# Mutations at the interface of a minibinder with a Bdellovibrio solute-binding protein

## The starting complex

The starting design is a 70-residue helical minibinder, modelled with three helices and its C-terminal tail against a solute-binding protein family 3/N-terminal domain-containing protein from Bdellovibrio. All structures and outcomes here come from computation, and none has been measured experimentally.

Target sequence: MEVFLKTVLFVAVLCFSSWGRALPGVRVAFSLDKPPYVIHETSSGLEVELLRRVFLDMGYEMIPVFQPPARSVRSLELGHVEAMATINNTPKFYLSDSYITFQNFAWTLKSKSHQLNGLGDLSKKSVIAFQNARSFLGPEFSSAISKNSDYHEYAEQSRQIKMLLMDRVDVIICEERTFRMQKDKIQRKSAHPLPEIAKHALFPKSQYSVAFHDKRMRDSFNKSLKRIREKGELKTVFNQYAD

Starting binder sequence: MDKRFTLEDIEEIISFIKDNQPDMFKELEETLEKFKKKAEEKGGEIGREDLTEEEYEQLYQLYEGSGTNH

Modelled complex:
């Protein structure tokens, strides 16, 4: 009787201890849908998975909150989230080391042999870009496009890429991983190989970070980011979304 | 999908772009102020019926990405 009671109590304590160890949650604000980077429907995407791994190494369960970036600044101010992803400048918060680099490119059909050596070369081409690209890509781009009578912006990037592939526009402006994802989706639905594409490096790289309300959490994030990068785990996530 | 934009939505967009995207703000300042003024005139909220198709698409993308399209 006594030995059985001691054995049952010991097993119950061990099982109970294992069961009760949930990681503390940390709320992290992400933009709305930005595939392949942020995919709200499945709470996934390249940025979401990258940061989930870093927060896990910090000892947290990351809880993504999907909302407009402008709303996220207020959420961070009010303590409704502990961190905000995909930011490169903040006057009020502690900014992490960068965890991701973006780059926009000019894309053309390779067979057309376009020579694009600077933004000024866009003035004589038909150009389609993402919505608000003129204001987003800076004054040099804006100036180059201001002289172009055949410049348009579309919100739906799959349509832009289809226009290029059908030779209905000379140039599209699109971020690299977004372009590759959309092209791959179109290729999977096509019975024929798509035309070869030329990539023109007319735009700088930009680096993005996480903003934190708490300095110590930012510092812990930077340590975990470095460790995860050294272990090759970031490269694994990038390769998963390179397809 | 017909998103309606409150004055608060527009003011958040203005504040974010001004603080985090200063070159973009210089390009959009006049446009953003027009959206804000229109929302004020319409009782604090605007929808597709208050905007041209181009204006609606521009504002919708600014709302969704707040100027961080990538």
């Amino acid at each position: 009787m006594e030995v059985f009671l001691k054995t049952v109590l010991f097993v119950a304590v061990l099982c109970f201890s294992s069961w009760g160890r949930a990681l503390p949650g940390v709320r992290v604000a992400f933009s709305l849908d930005k595939p392949p980077y942020v995919i709200h429907e499945t709470s996934s995407g390249l940025e979401v998975e990258l940061l989930r791994r870093v927060f896990l190494d910090m000892g947290y369960e990351m809880i993504p909150v999907f909302q407009p970036p402008a709303r996220s600044v207020r959420s961070l101010e009010l303590g409704h989230v502990e961190a905000m992803a995909t930011i490169n400048n903040t006057p009020k918060f502690y900014l992490s080391d960068s965890y991701i680099t973006f780059q926009n490119f000019a894309w053309t059909l390779k067979s057309k042999s376009h020579q694009l050596n600077g933004l000024g070369d866009l003035s004589k081409k038909s150009v389609i870009a993402f919505q608000n690209a003129r204001s987003f890509l800076g004054p040099e781009f804006s100036s180059a496009i201001s002289k172009n009578s055949d410049y348009h912006e579309y919100a739906e990037q799959s349509r832009q890429i289809k226009m290029l592939l059908m030779d209905r526009v000379d140039v599209i402006i699109c971020e690299e991983r977004t372009f590759r994802m959309q092209k791959d989706k179109i290729q999977r639905k096509s019975a024929h190989p798509l035309p070869e594409i030329a990539k023109h490096a007319l735009f700088p790289k930009s680096q993005y970070s996480v903003a934190f309300h708490d300095k110590r959490m930012r510092d812990s994030f930077n340590k975990s980011l470095k460790r995860i990068r050294e272990k090759g785990e970031l490269k694994t996530v990038f390769n998963q979304y390179a397809d | 999908m017909d998103k309606r934009f409150t004055l608060e939505d527009i003011e958040e967009i203005i504040s974010f772009i001004k603080d985090n995207q200063p070159d973009m703000f210089k390009e959009l300042e006049e446009t953003l102020e027009k959206f804000k003024k229109k929302a004020e005139e319409k009782g604090g909220e605007i929808g597709r019926e208050d905007l041209t198709e181009e204006e609606y698409e521009q504002l919708y993308q600014l709302y969704e990405g707040s100027g961080t399209n990538h």

Binder helix 1 pairs Asp9 and Glu12 with target Arg71 and rests Phe16 on a nonpolar patch formed by target Pro69, Ala70, Val73 and Met84. Helix 2 lies along target Ser135 and Phe136. Helix 3 meets the target loops bearing Leu32 and Asn132, and the tail reaches target Phe130. Every mutation is in the binder, and each candidate is made from and compared with the running best, initially this design.

## Helical contacts and the start of the tail

Candidate 1, D9K/Q58H, ranks far worse. No reliable pose emerges, so any explanation is inferred from the starting complex. Lysine puts a positive charge where binder Asp9 forms a salt bridge with target Arg71, and histidine may not reproduce the hydrogen bonding of binder Gln58 to target Asn132. Either could be responsible.

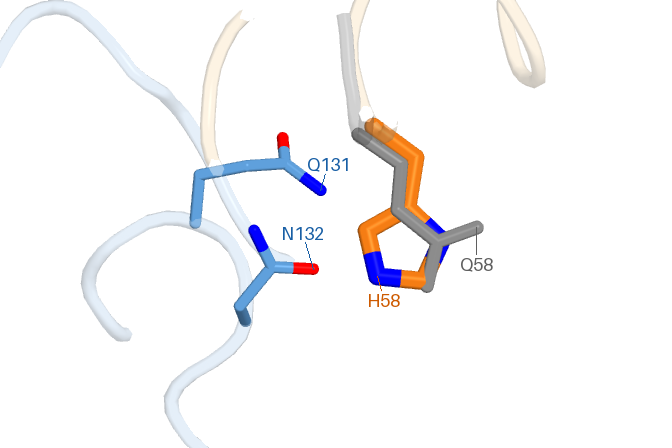
Q58H overlaid on the earlier pose near target Gln131 and Asn132, with the old side chain gray, the new one orange and target residues blue. Here and below, any dashes link polar atoms that lie close in one sampled model; the description keeps to bonds found in a majority of the models.

Candidate 2, E64T/S66A, is predicted to be harmless but brings no advantage. Binder Thr64 packs against target Leu32 as glutamate does, with a hydrogen bond between their backbones. Binder Ala66 only grazes target Lys34, giving up the serine's packing on target Pro69 and Ala70 and its hydrogen bond to the Ala70 backbone. Those contacts appear dispensable.

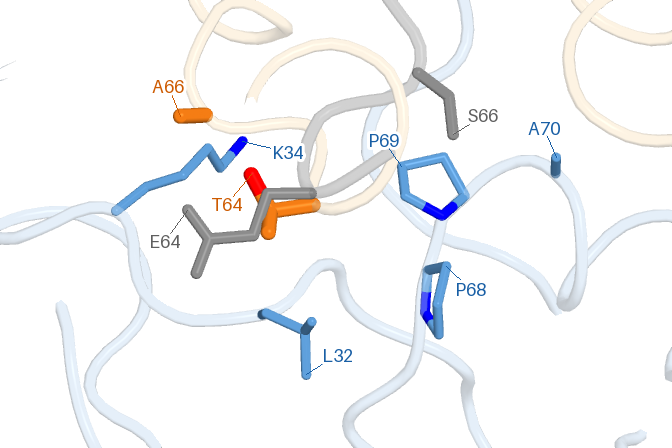
E64T/S66A with target Leu32, Lys34, Pro68, Pro69 and Ala70.

Candidate 3, F16Q/D23S, is computed to be strongly unfavorable, and its placement on the target is uncertain. A polar glutamine is probably a poor substitute for binder Phe16 on the nonpolar patch, although the shortening of binder Asp23, which lies against target Pro139, may contribute.

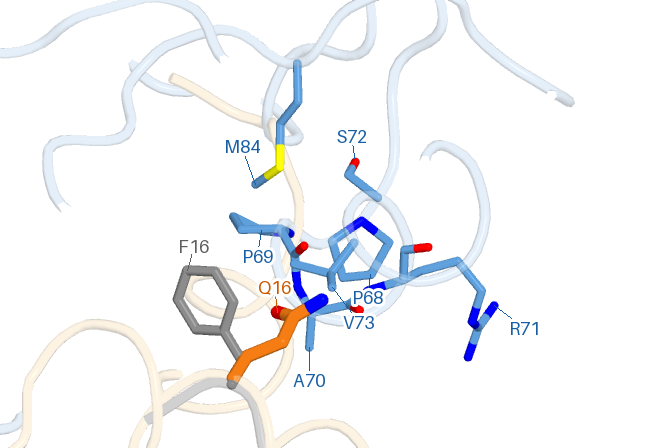
F16Q overlaid on the earlier pose, with target Pro69, Ala70, Val73 and Met84.

With E12R/G65R, candidate 4 falls far below the running best and has no dependable pose. Arginine at binder position 12 could turn a salt bridge with target Arg71 into repulsion. The other arginine adds bulk and positive charge where binder Gly65 sits just within reach of target Lys34 and Pro69.

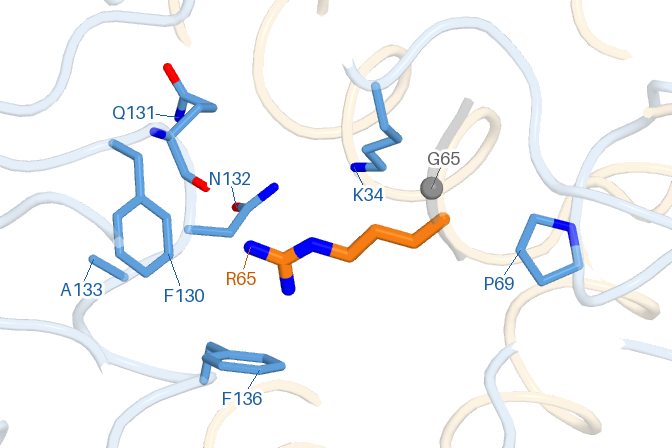
G65R overlaid on the earlier pose, with target Lys34, Pro69, Phe130 and Phe136.

S66W/N69S, in candidate 5, leaves the ranking essentially unchanged. Binder Trp66 lies against target Lys34 and Gln157 instead of the serine's partners, Pro69 and Ala70. Binder Ser69 trades the asparagine's contact with target Phe130 for a hydrogen bond to Lys34 and packing on Tyr208. Further contacts appear, including binder Phe16 with target Ile87, yet bring no net benefit. The tail seems able to adopt several comparable arrangements.

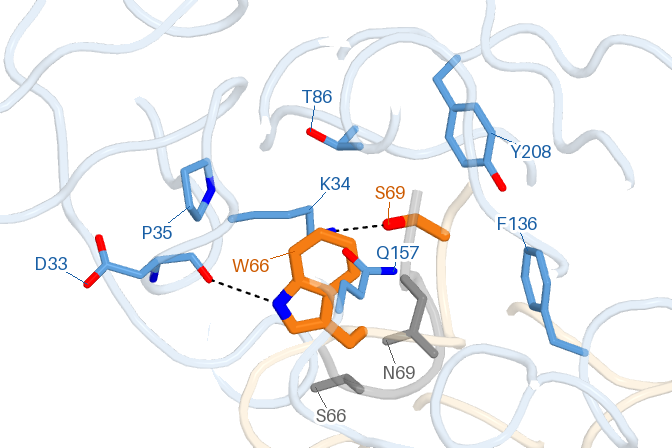
S66W/N69S near target Lys34, Gln157 and Tyr208, with the old binder overlaid on the new pose.

Candidate 6, E12P/F16Y, is predicted to be very harmful, and no convincing complex forms. Proline removes the salt bridge from binder Glu12 to target Arg71 and, lacking an amide hydrogen, probably distorts helix 1. Tyrosine keeps an aromatic ring at binder position 16, so it is the milder change chemically, but the two are not tested separately.

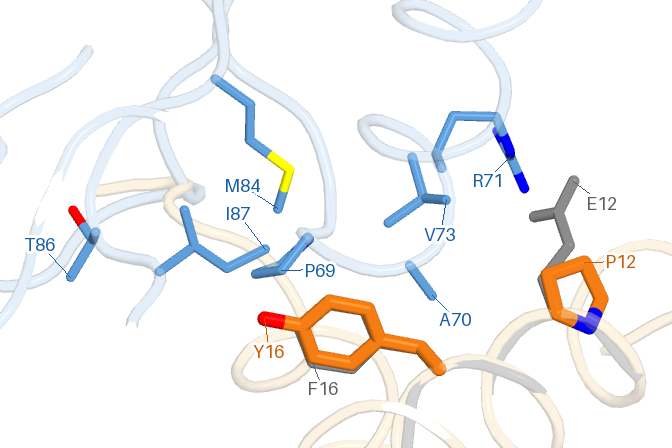
E12P/F16Y overlaid on the earlier pose, with target Pro69, Ala70, Arg71, Val73 and Met84.

## Helix 2, the tail and the nonpolar patch

Candidate 7, E27K/H70D, ranks worse. Binder Lys27 retains the glutamate's contacts with target Ser135 and Ser142 and adds a hydrogen bond to the Gly138 backbone. Binder Asp70 forms a salt bridge with target Lys34 in place of the histidine's packing on Phe130, while binder Ser66 loses hold of target Pro69 and Ala70. The new polar contacts may not repay the lost ring packing.

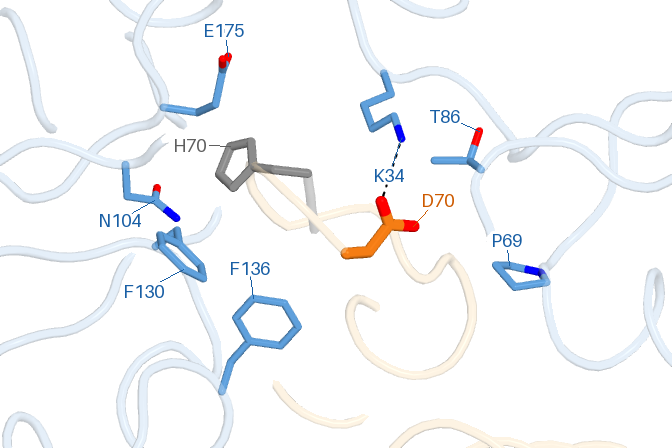
H70D with target Lys34, Asn104, Phe130 and Glu175.

For candidate 8, F16R/Q61M, the computed effect is severely unfavorable, with no trustworthy pose. Arginine brings a charge onto the nonpolar patch, close to target Arg71, which is a likely cause. Methionine also removes the amide of binder Gln61, which lies against target Gln131 and Ala155.

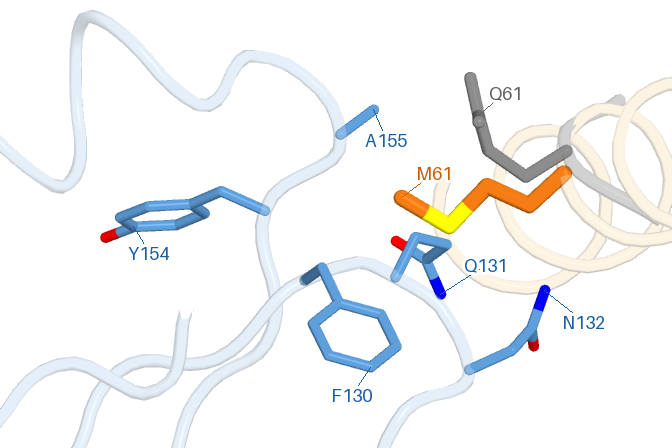
Q61M overlaid on the earlier pose, with target Gln131, Asn132 and Ala155.

Candidate 9, F16V/M24N, ranks much worse and cannot be placed with confidence. Valine is nonpolar but may be too short to cover the patch beneath binder Phe16. Asparagine meanwhile replaces the flexible, hydrophobic binder Met24 against target Ser135 and Phe136, so two packing sites are altered at once.

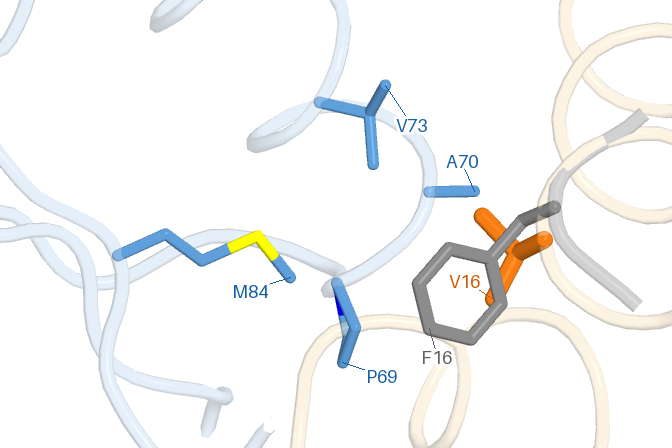
F16V overlaid on the earlier pose, with target Pro69, Ala70, Val73 and Met84.

Candidate 10, E27S/N69P, is predicted to be helpful and becomes the running best. Binder Ser27 still packs on target Ser135 and now hydrogen bonds to it, whereas glutamate reaches Ser142. Binder Pro69 settles against target Thr86, Phe102 and Tyr208, replacing the asparagine's contact with Phe130, and binder Ser66 releases target Ala70. Proline may stiffen the tail while presenting a nonpolar ring to aromatic neighbors, though the gain belongs to the pair.

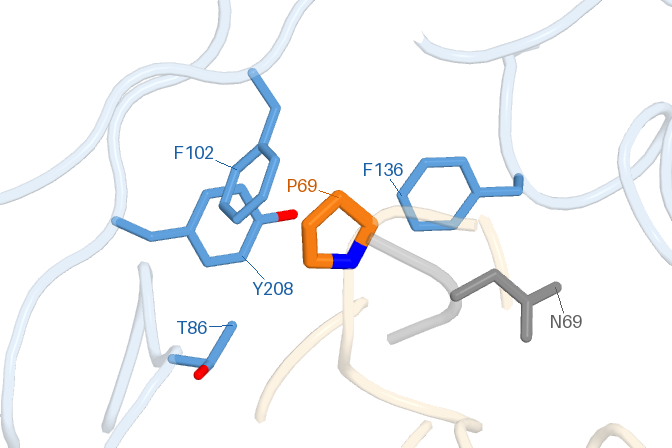
N69P with target Thr86, Phe102, Phe136 and Tyr208, the old binder overlaid on the new pose.

## The Asn89 loop, helix 3 and the aromatic surface

Candidate 11, N20T/S66L, built on E27S/N69P, ranks about level with it. Binder Thr20 packs on target Asn89 and makes a backbone hydrogen bond there, where asparagine only skims the loop. Binder Leu66 stays as peripheral to target Pro69 and Ala70 as serine. The tail gains backbone hydrogen bonds to target Asn104 and Lys34 and loses contact with Thr86, without net effect.

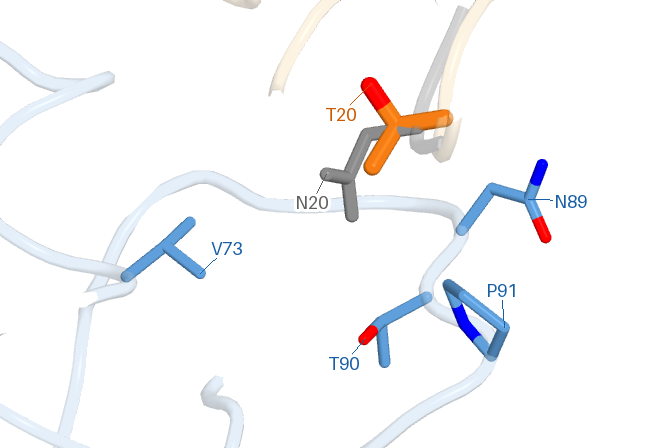
N20T with target Asn89, Thr90 and Pro91.

L62E/P69E, in candidate 12, is computed to be highly unfavorable. Binder Glu62 hydrogen bonds to target Asn132, on which leucine packs. Binder Glu69 abandons the proline's contacts with target Thr86, Phe102 and Tyr208 and merely brushes Phe136. Binder His70 also leaves target Tyr37, and binder Gln61 leaves Ala155. A carboxylate probably suits this aromatic surface poorly, although the loss of leucine may matter too.

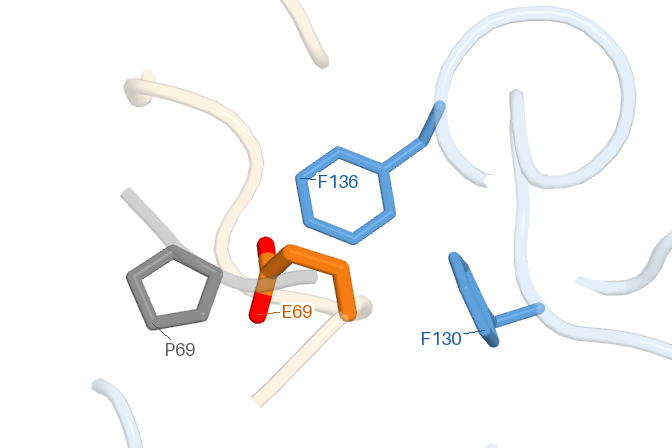
P69E near target Phe130 and Phe136, with the old binder overlaid on the new pose.

Candidate 13, L62M/Y63P, ranks far worse, leaving the pose unresolved. Methionine is a conservative replacement for binder Leu62 against target Asn132. Proline is the likelier cause, since it removes the binder Tyr63 ring from target Pro68 and may break helix 3.

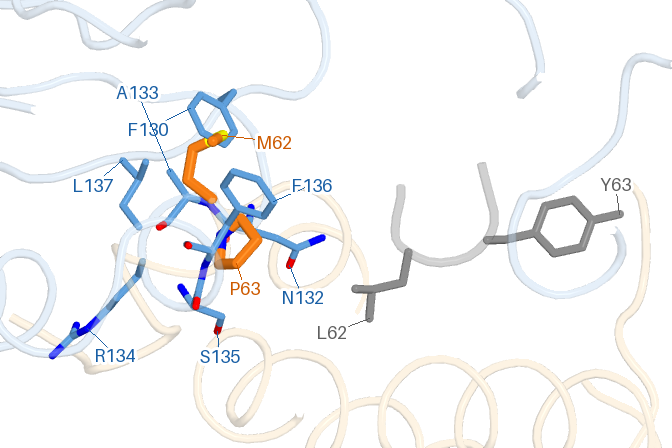
L62M/Y63P overlaid on the earlier pose, near target Phe130, Asn132 and Phe136.

Candidate 14, E12L/F16Y, is predicted to be harmless, and the running best stays in place. Binder Leu12 keeps contact with target Ala70 and packs on Arg74, giving up the salt bridge to Arg71. Binder Tyr16 covers target Pro69, Ala70 and Val73, but loses the phenylalanine's contacts with Met84 and Ile87. That salt bridge is therefore not essential here, and the tolerance of tyrosine points to proline as the problem in candidate 6.

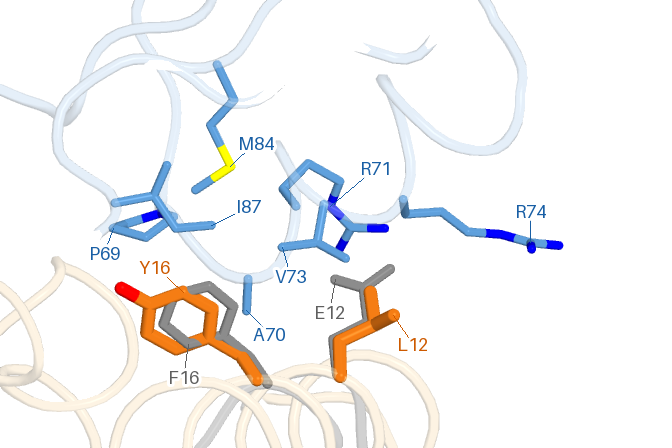
E12L/F16Y with target Ala70, Arg71, Val73, Arg74 and Met84.

Candidate 15, N20V/E64I, makes no appreciable difference to the ranking. Binder Val20, like asparagine, has only marginal contact with target Asn88 and Asn89. Binder Ile64 packs on target Leu32 as glutamate and threonine do, suggesting that this contact depends little on side-chain identity.

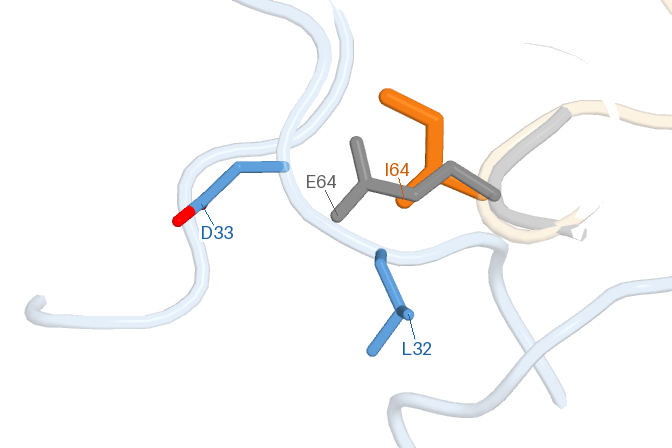
E64I with target Leu32 and Asp33.

Candidate 16, E12R/P69L, is predicted to be very harmful and yields no credible pose. Since leucine is tolerated at binder position 12, repulsion from target Arg71 is a better explanation than the missing salt bridge alone. Leucine at binder position 69 may also fail to hold the tail against target Phe102 and Tyr208 as proline does.

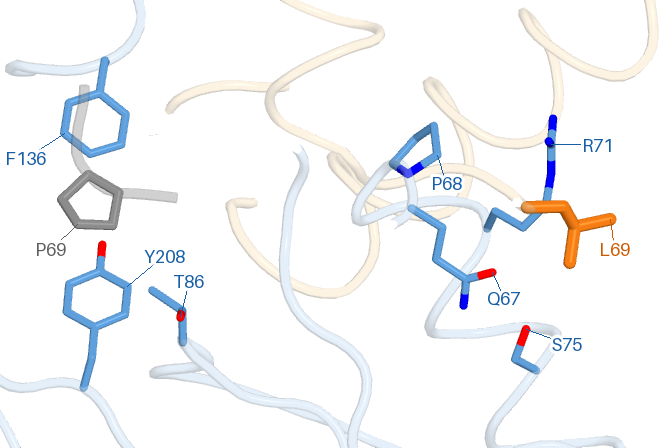
P69L overlaid on the earlier pose, with target Thr86, Phe136 and Tyr208.

## The helix 3 junction and the C-terminus

Candidate 17, G65S/S66G, ranks better and takes over as the running best. Binder Ser65 packs on target Lys34, which glycine scarcely reaches, while binder Gly66 remains peripheral near target Pro69. Binder Asn20, Met24 and Glu57 gain contacts with target Asn89, Asn132 and Gln131, respectively, while binder Gln61, Leu62 and Pro69 lose those with Ala155, Asn132 and Thr86. Moving the flexible glycine one position along may let the binder settle differently, but neither mutation can be credited alone.

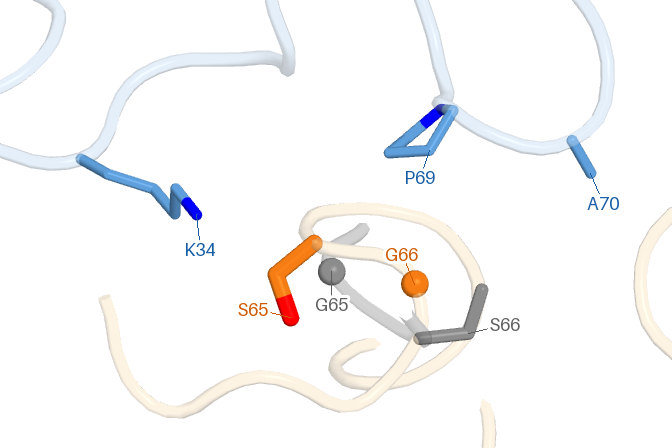
G65S/S66G with target Lys34, Pro69 and Ala70.

Candidate 18, I46L/H70D, is computed to be unfavorable relative to this new running best. Neither isoleucine nor leucine at binder position 46 contacts the target consistently. Binder His70 packs among target Tyr37, Phe102, Glu175 and Tyr208 and makes a backbone hydrogen bond to Lys34, whereas aspartate has only glancing contacts. Binder Met24, Ser65 and Thr68 lose packing too. Together with candidate 7, this suggests that a small acid cannot replace the ring, perhaps partly because target Glu175 is nearby.

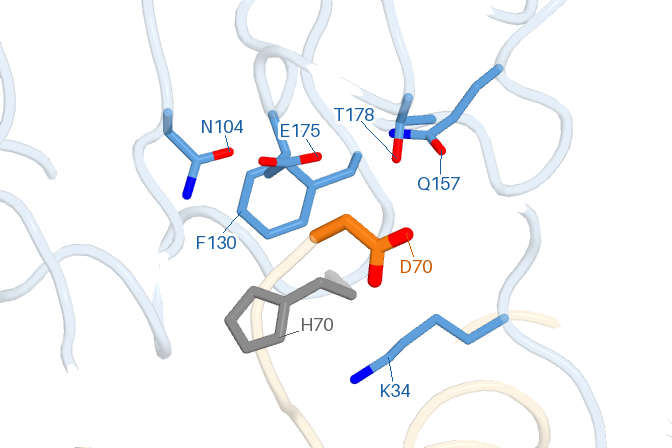
H70D with target Lys34, Asn104, Phe130 and Glu175, the old binder overlaid on the new pose.

## What the predictions favor

The best design overall is candidate 17, carrying E27S/G65S/S66G/N69P. It ranks far better than the starting design, and its interface is predicted with confidence.

Final binder sequence: MDKRFTLEDIEEIISFIKDNQPDMFKSLEETLEKFKKKAEEKGGEIGREDLTEEEYEQLYQLYESGGTPH

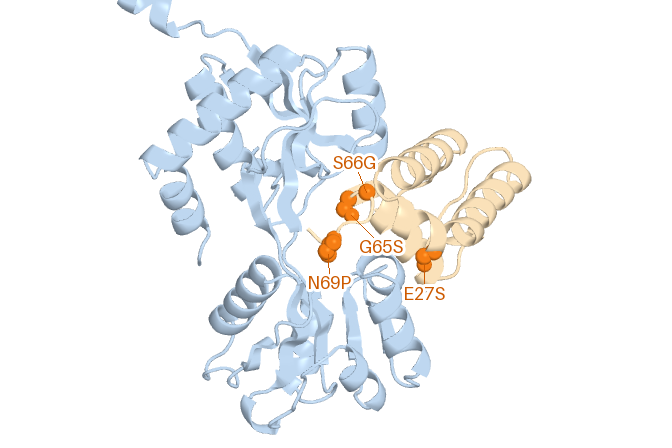
The whole final complex, with the target pale blue, the binder pale orange and side chains that differ from the start as orange spheres.

Because mutations come in pairs, individual preferences remain inferences. On helix 1, the predictions favor an aromatic ring at binder position 16 over target Pro69, Ala70 and Val73. Acids at binder positions 9 and 12 complement target Arg71, although leucine also serves at 12. On helices 2 and 3, the favored arrangement has Met24 and Ser27 against target Ser135, Gln58 and Gln61 hydrogen bonding to target Asn132, and Tyr63 on target Leu32 and Pro68.

At the C-terminal end, the predictions favor a small serine at binder position 65 beside target Lys34, followed by glycine. Binder Pro69 and His70 supply rings to the target's aromatic surface, with proline finally on Phe130 and Phe136 and histidine among Tyr37, Phe102 and Tyr208. Binder positions 20, 64 and 66 accept varied side chains.

The changes to avoid, by these predictions, are positive charges facing target Arg71, nonaromatic residues at binder position 16, proline within the contacting helices, and acids at binder positions 69 and 70.